Editing a nanobody against a bacterial sigma factor

The starting design is a 124-residue nanobody (VHH) that has no reliably predicted way of sitting on its target, a bacterial Sigma-70 family RNA polymerase sigma factor, possibly just one domain of it. Every structure and effect described here is a prediction, and none rests on a binding measurement.

Target sequence: MSADVTANPPAREDTPESTDAVVDRVVVQQTLDQLGPPQDEILRMAYTEDLPLKTIAERLDMPLGTVKSHIHRGLARMRKSLEVHND

Starting design: QVQLQESGGGLVQAGGSLRLSCAASGRISILRAMGWFRQAPGKEREFVAAVRWSDGRTYYADSVKGRFTISRDNAKNTVFLQMNSLKPEDTAVYYCAGFLLNIAESFGEDAAYWGKGTQVTVSS

The two are predicted to dock like this:
Amino acid sequence: MSADVTANPPAREDTPESTDAVVDRVVVQQTLDQLGPPQDEILRMAYTEDLPLKTIAERLDMPLGTVKSHIHRGLARMRKSLEVHND
Amino acid sequence: QVQLQESGGGLVQAGGSLRLSCAASGRISILRAMGWFRQAPGKEREFVAAVRWSDGRTYYADSVKGRFTISRDNAKNTVFLQMNSLKPEDTAVYYCAGFLLNIAESFGEDAAYWGKGTQVTVSS
């Protein structure tokens, strides 16, 4: 019986997906890979996993201010990279 | 290619209301949040409100909490800013913004895309 609820996965997160959404996801992941540590991990947690900054800071044993600084710089790099791919 | 187009600005008496709309087009699936900034003459652009695209969670500047409401219509890729109890201090050009992240602490500096702006004028 489904009383144990079979974990509701973070289900339906991407169904149905359009072709544009699939391409955009790939471009974002490539951009994240280019950031390098620790920004790649931090921004992946924030962008892909949707984690709060406090949680990211705790998981990485990093001061919250340092996390914010990396995100600020990493976002600037992401935005610039994504502008190139907008053509 | 993310394009943002605002509408709904205008002139209103103090205490009145306006509703702003922002339509997004292009590569909008990369956005994680959309929101609004404003810039009054002689002042720096400041954050007003944002809504997270995935779950609808909302964030507001302290100066507008309780008076402004941000909402969205996913079917049209549009966000709205309902502005109630308007004050002369709310007079500004309001800009729609698209964000790559939904980090409230960084919204002011981290918007990736901007609209052209719509003027809101609140007469005293």

Residues are numbered sequentially along each chain, with no antibody numbering scheme. All edits are in the binder's loops, CDR1 to CDR3. Each mutant is made from and compared with the working design, the best so far, and replaces it only if superior.

1. Problem: What comes of the CDR3 edits E105Y, D110K and A112H? Solution: The mutant is inferior by the score. Neither it nor the starting design has a dependable pose, so contacts cannot explain the difference.

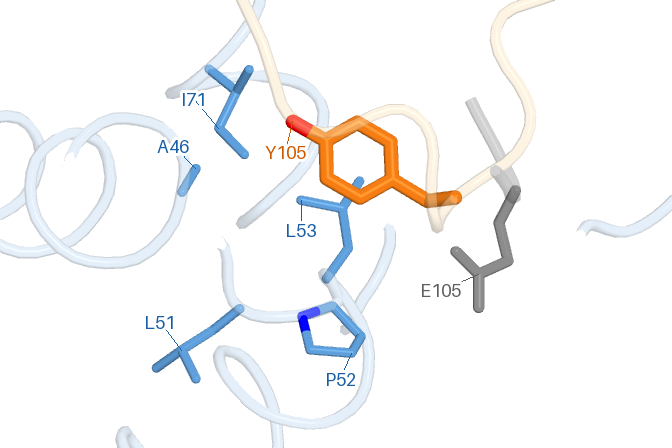
E105Y is shown near target Ala46, Leu51 and Leu53, with the old binder laid onto the new pose, the old side chain gray, the new one orange and target residues blue. These views use one predicted model apiece and draw its polar contacts as dashes; the text goes by what most predictions agree on, which may be fewer bonds.

2. Problem: How does the binder fare with R32K in CDR1 and A112T in CDR3? Solution: This mutant is superior by the score and becomes the working design. A credible pose appears. Lys32 lies against target Tyr47, hydrogen-bonds to its backbone and forms a salt bridge with target Asp50, while Thr112 rests on target Arg79. Lysine's hydrocarbon stem and charged tip plausibly suit a ring beside an acid, but either edit could be responsible.

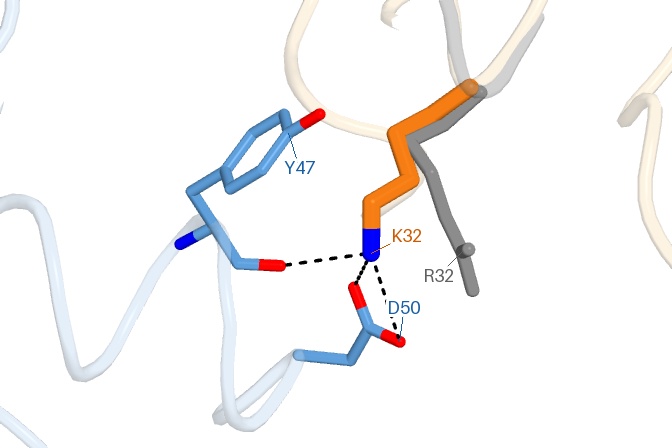
R32K is shown with target Tyr47 and Asp50, the old binder laid onto the new pose.

3. Problem: What if G56F and Y59F in CDR2 accompany L101S and I103T in CDR3? Solution: The result is far inferior by the score, and the pose becomes uncertain. Leu101 had packed against target Ala46, Tyr47 and Leu75, and Ile103 against target Ala46, Asp50 and Leu51. Small polar side chains probably cover this largely nonpolar patch poorly. Positions 56 and 59 had no stable contacts, though their edits may also matter.

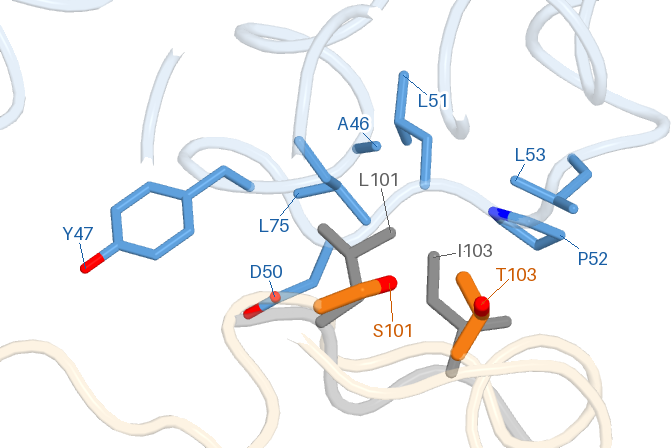
L101S and I103T are shown near target Ala46, Tyr47, Leu51 and Leu75, with the mutant laid onto the earlier pose.

4. Problem: Where do R27K, R57G and N102R, one in each loop, leave the design? Solution: By the score it is inferior, with no trustworthy pose. Arg27 in CDR1 had a salt bridge with target Asp24, Asn102 only grazed target Asp50, and Arg57 had no lasting partner. Lysine keeps the charge at 27 but lacks arginine's broad hydrogen-bonding head, one possible cause of the decline.

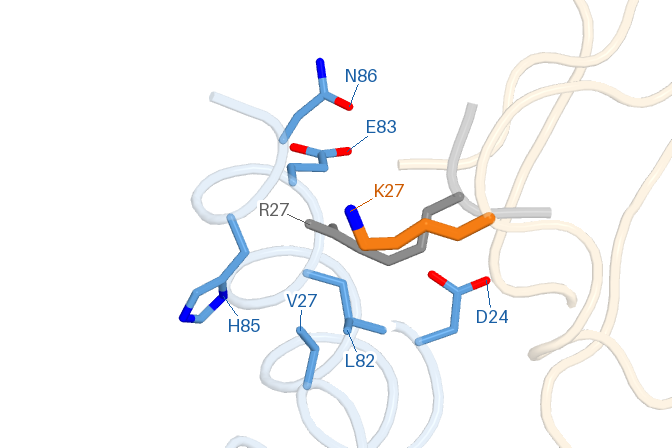
R27K is shown with target Asp24, Leu82 and Asn86.

5. Problem: What is the effect of R57S in CDR2 with D110Y in CDR3? Solution: The pair is superior by the score and is carried forward. Asp110 only brushed target His72, whereas Tyr110 packs along target Ile71, His72 and Leu75, suggesting that a broad ring suits this helix face. Position 57 still has no regular contact. The pose shifts, and binder Gln1 loses a backbone hydrogen bond with target Leu82.

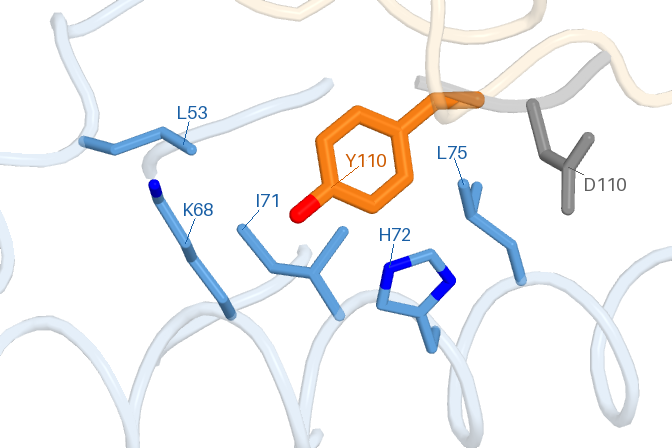
D110Y is shown with target Ile71, His72 and Leu75.

6. Problem: How do L100V and Y110L in CDR3 compare? Solution: They are far inferior by the score, and the binder can no longer be placed with confidence. Leu100 had lain against target Tyr47, Leu75 and Met78, and Tyr110 against target Ile71, His72 and Leu75. Both replacements are nonpolar but smaller, so they may fail to span these surfaces.

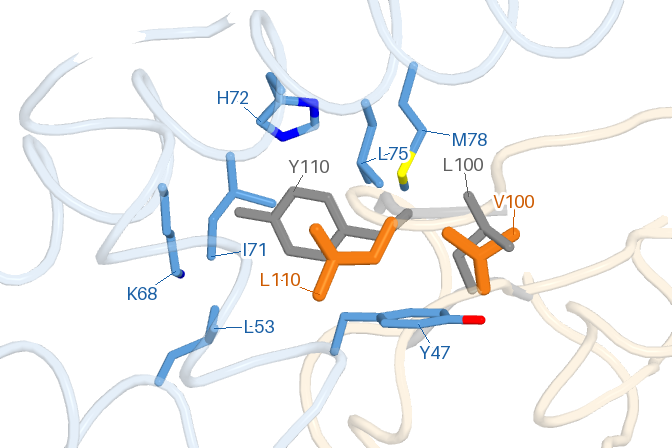
Y110L and L100V are shown with target Tyr47, Ile71, His72, Leu75 and Met78.

7. Problem: What follows from S29R and K32M in CDR1? Solution: The score marks this mutant as inferior. Arg29 packs on target Ala21 and Asp24 but lacks serine's hydrogen bond to Asp24. Met32 still touches target Tyr47, without lysine's hydrogen bond or salt bridge. In the shifted pose, binder Arg52 pairs with target Asp50, but binder Ile30, Leu100 and Leu101 all lose contacts with Tyr47. The new packing apparently does not repay these losses.

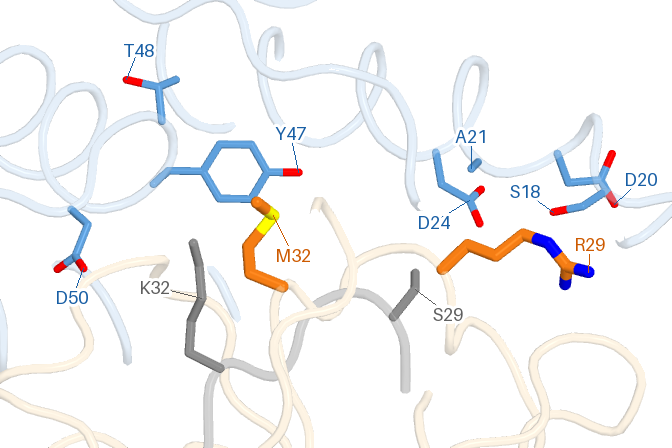
S29R and K32M are shown with target Ala21, Asp24, Tyr47 and Asp50.

8. Problem: What happens with R27V and I30M in CDR1, plus L100F in CDR3? Solution: The combination is inferior by the score. The pose moves, with Met30 adding contact with target Leu82 and Phe100 with target Val28. Valine at 27, however, gives up arginine's salt bridge to target Asp24 and its hydrogen bond to the Leu82 backbone. Losing those polar links may outweigh the extra packing.

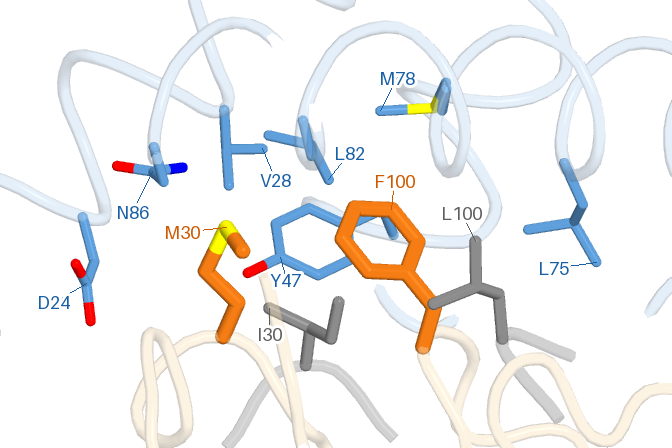
L100F and I30M are shown with target Val28, Tyr47, Met78 and Leu82.

9. Problem: What do R27N in CDR1 and T112W in CDR3 bring? Solution: They give a mutant that is inferior by the score. Trp112 extends threonine's contact with target Arg79 to Leu75 and Met78 and bonds to Arg79 through the backbone. Asn27 hydrogen-bonds to target Asp24 but cannot form a salt bridge, and it no longer reaches target Leu82. As the pose shifts, binder Ile30 loses its bond to target Tyr47. Again, a larger nonpolar contact seems not to compensate.

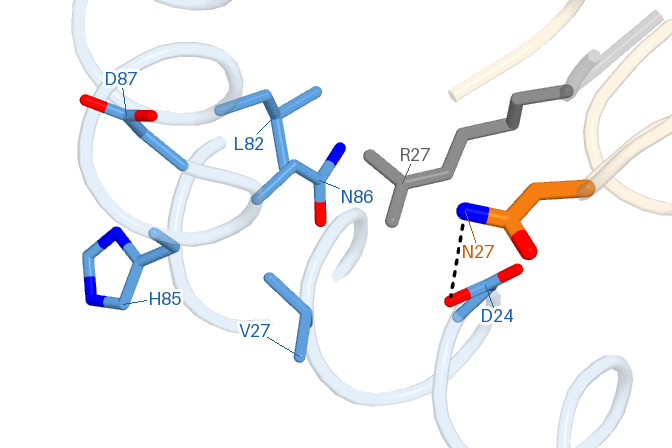
R27N is shown with target Asp24, Leu82 and Asn86.

10. Problem: How does CDR3 respond to I103R and Y110R? Solution: By the score, the mutant is inferior. Position 103 leaves target Leu53 and forms a salt bridge with target Asp50, while binder Lys32 loses its own, so the bridge merely changes hands. Arg110 keeps target His72 but drops Ile71 and Leu75. The likely cost is lost nonpolar packing.

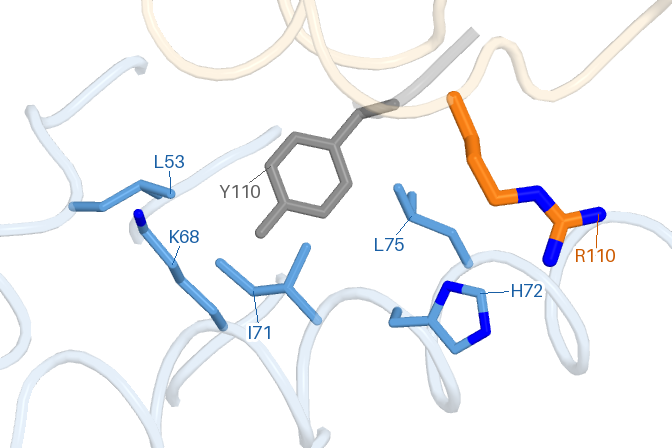
Y110R is shown with target Ile71, His72 and Leu75.

11. Problem: What results from W53L in CDR2 with L101V, A104E and E105L in CDR3? Solution: This set is far superior by the score, and all four edits are kept. Where alanine had no stable contact, Glu104 packs on target Leu53 and forms a salt bridge with target Lys68. Val101 retains leucine's contacts with target Ala46, Tyr47 and Leu75. Binder Leu53 and Leu105 have no regular partners, and binder Lys32 loses its bridge to target Asp50. The new charge pair is an attractive explanation, but it is not tested alone.

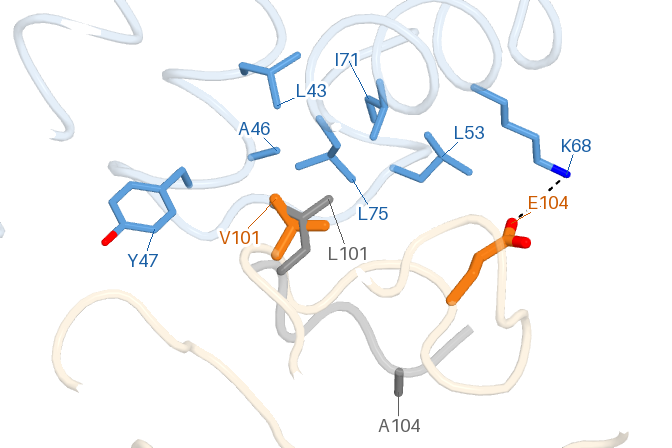
L101V and A104E are shown with target Ala46, Tyr47, Leu53, Lys68 and Leu75.

12. Problem: What comes of rewriting a CDR3 stretch with F107N, G108P and E109M? Solution: The mutant is superior by the score and takes over as the working design. Positions 107 and 108 make no sustained contact before or after, and Met109 keeps glutamate's packing and backbone hydrogen bond with target His72. Binder Tyr110 gains contact with target Lys68. Proline may stiffen the loop, but the contacts explain little here.

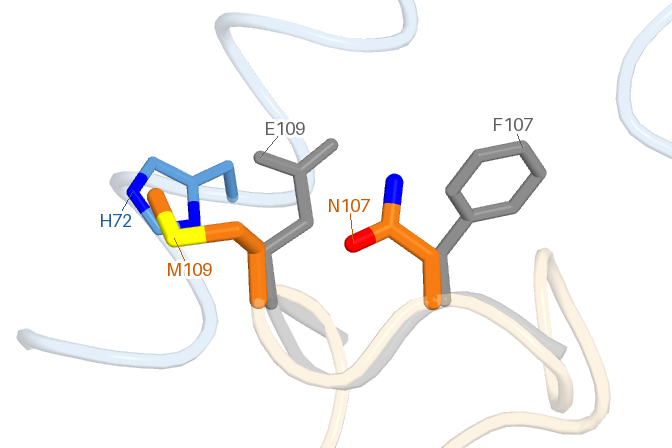
E109M and F107N are shown with target His72.

13. Problem: How do L100Y and Y113W in CDR3 turn out? Solution: The score rates them far inferior. Tyr100 adds target Val28, Tyr47 and Leu82 to leucine's partners, Leu75 and Met78, while position 113 stays marginal. Yet binder Ile30 loses its backbone bond to Tyr47, and binder Arg52 loses the salt bridge it has by now formed with target Asp50. The larger ring may displace neighbouring contacts even as it makes more of its own.

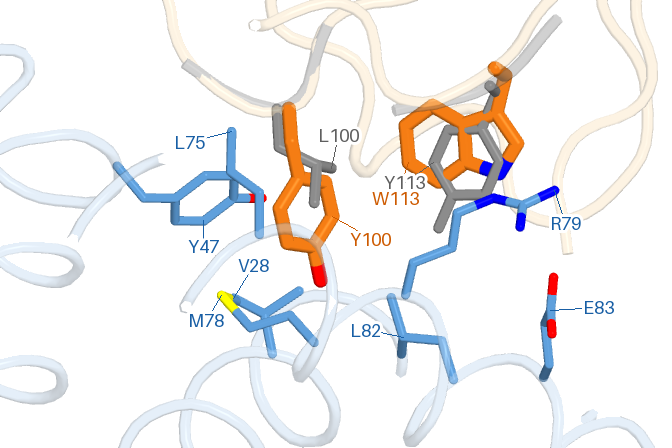
L100Y and Y113W are shown with target Val28, Tyr47, Met78, Arg79 and Leu82.

14. Problem: What if I28V in CDR1 joins I103R, M109W and Y110I in CDR3? Solution: The outcome is inferior by the score. Arg103 bonds to target Asp50, but binder Arg52 and Asn102 both lose their links to that acid, suggesting competition for it. Trp109 packs on target Lys68 and His72 without the earlier backbone bond. Ile110 only skims the helix that tyrosine covered, and position 28 loses a faint contact with target Asp24.

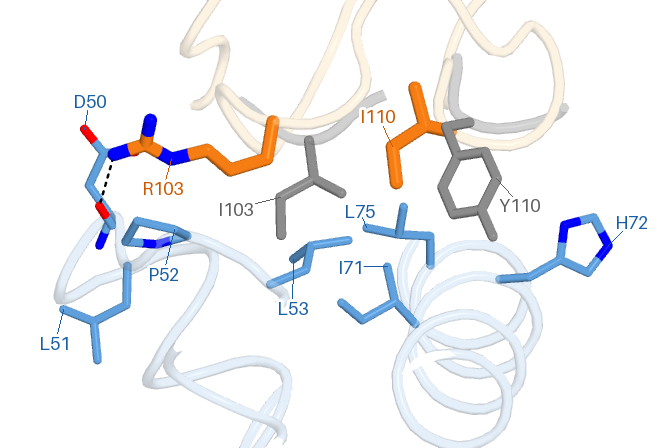
I103R and Y110I are shown with target Asp50, Leu53, Ile71 and Leu75.

15. Problem: What do K32I in CDR1 and Y110V in CDR3 do? Solution: They leave the design far inferior by the score. Ile32 touches target Tyr47 as lysine did. Val110 merely grazes target Leu75, losing tyrosine's packing on target Lys68, Ile71 and His72 and its hydrogen bond to the Lys68 backbone. The contacts point to the missing ring, although Ile32 may contribute.

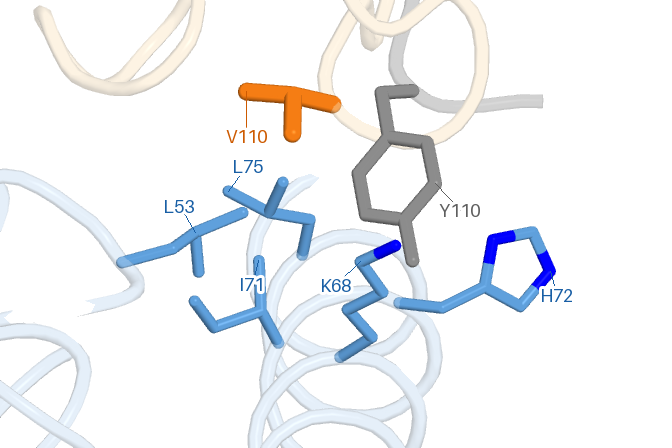
Y110V is shown with target Lys68, Ile71, His72 and Leu75.

16. Problem: How does the design take I30L, R52S and E104W, one per loop? Solution: This mutant is far inferior by the score. Leu30 preserves isoleucine's contacts with target Asp24, Val28 and Tyr47. Ser52 in CDR2 loses the salt bridge to target Asp50, and Trp104 lies against target Lys68 with no charge to pair with it. Removing two salt bridges is the probable cause.

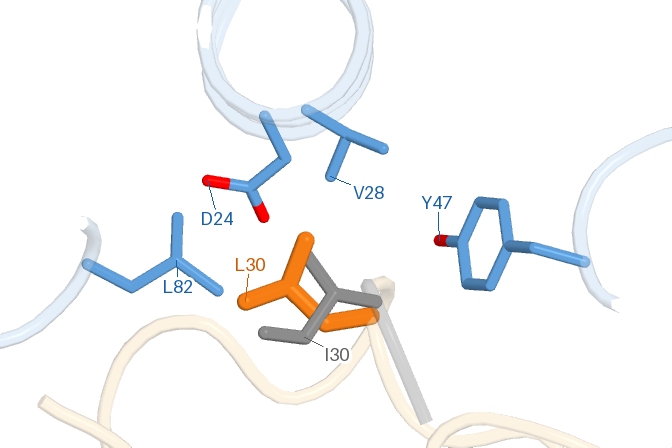
I30L is shown with target Asp24, Val28 and Tyr47.

17. Problem: What is the effect of R27S and K32I in CDR1 with V101M in CDR3? Solution: By the score the mutant is far inferior, and no reliable pose remains. Serine cannot reproduce Arg27's salt bridge with target Asp24 and is probably too short to reach target Leu82. Lys32 and Val101 both lay against target Tyr47, and their replacements may fit less well there. The three effects cannot be separated.

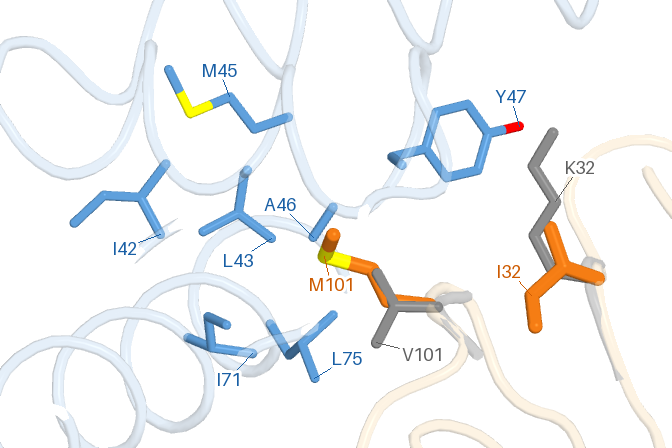
V101M and K32I are shown near target Ala46, Tyr47 and Leu75, with the mutant laid onto the earlier pose.

The best design overall is mutant 12, which carries R32K, W53L, R57S, L101V, A104E, E105L, F107N, G108P, E109M, D110Y and A112T. It is far superior to the start by the score, and its interface is predicted with confidence.

Final design: QVQLQESGGGLVQAGGSLRLSCAASGRISILKAMGWFRQAPGKEREFVAAVRLSDGSTYYADSVKGRFTISRDNAKNTVFLQMNSLKPEDTAVYYCAGFLVNIELSNPMYATYWGKGTQVTVSS

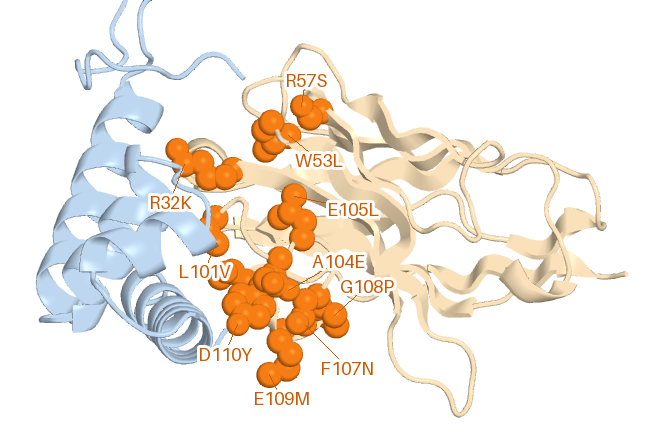
The whole final complex is shown with the target pale blue, the binder pale orange and side chains that differ from the start as orange spheres.

The predictions favor a nonpolar CDR3 core: binder Leu100, Val101 and Ile103 over target Ala46, Tyr47, Leu53, Leu75 and Met78. Beside it, they favor tyrosine at 110 along target Lys68, Ile71 and His72, with Met109 and Thr112 making backbone bonds to target His72 and Arg79. Three charge pairs complete this core: binder Arg27 with target Asp24, binder Arg52 with target Asp50, and binder Glu104 with target Lys68. In CDR1, the favored pattern also has Ser29 bonding to target Asp24, and Ile30 and Lys32 holding target Tyr47.

Because edits come in groups, each preference is an inference. The predictions argue against replacing Arg27 or Tyr110, removing the charges at 52 and 104, or putting polar side chains at 101 and 103. At 100, they favor leucine over both valine and aromatic rings. Above all, they discourage extra bulk that comes at the price of existing hydrogen bonds and salt bridges.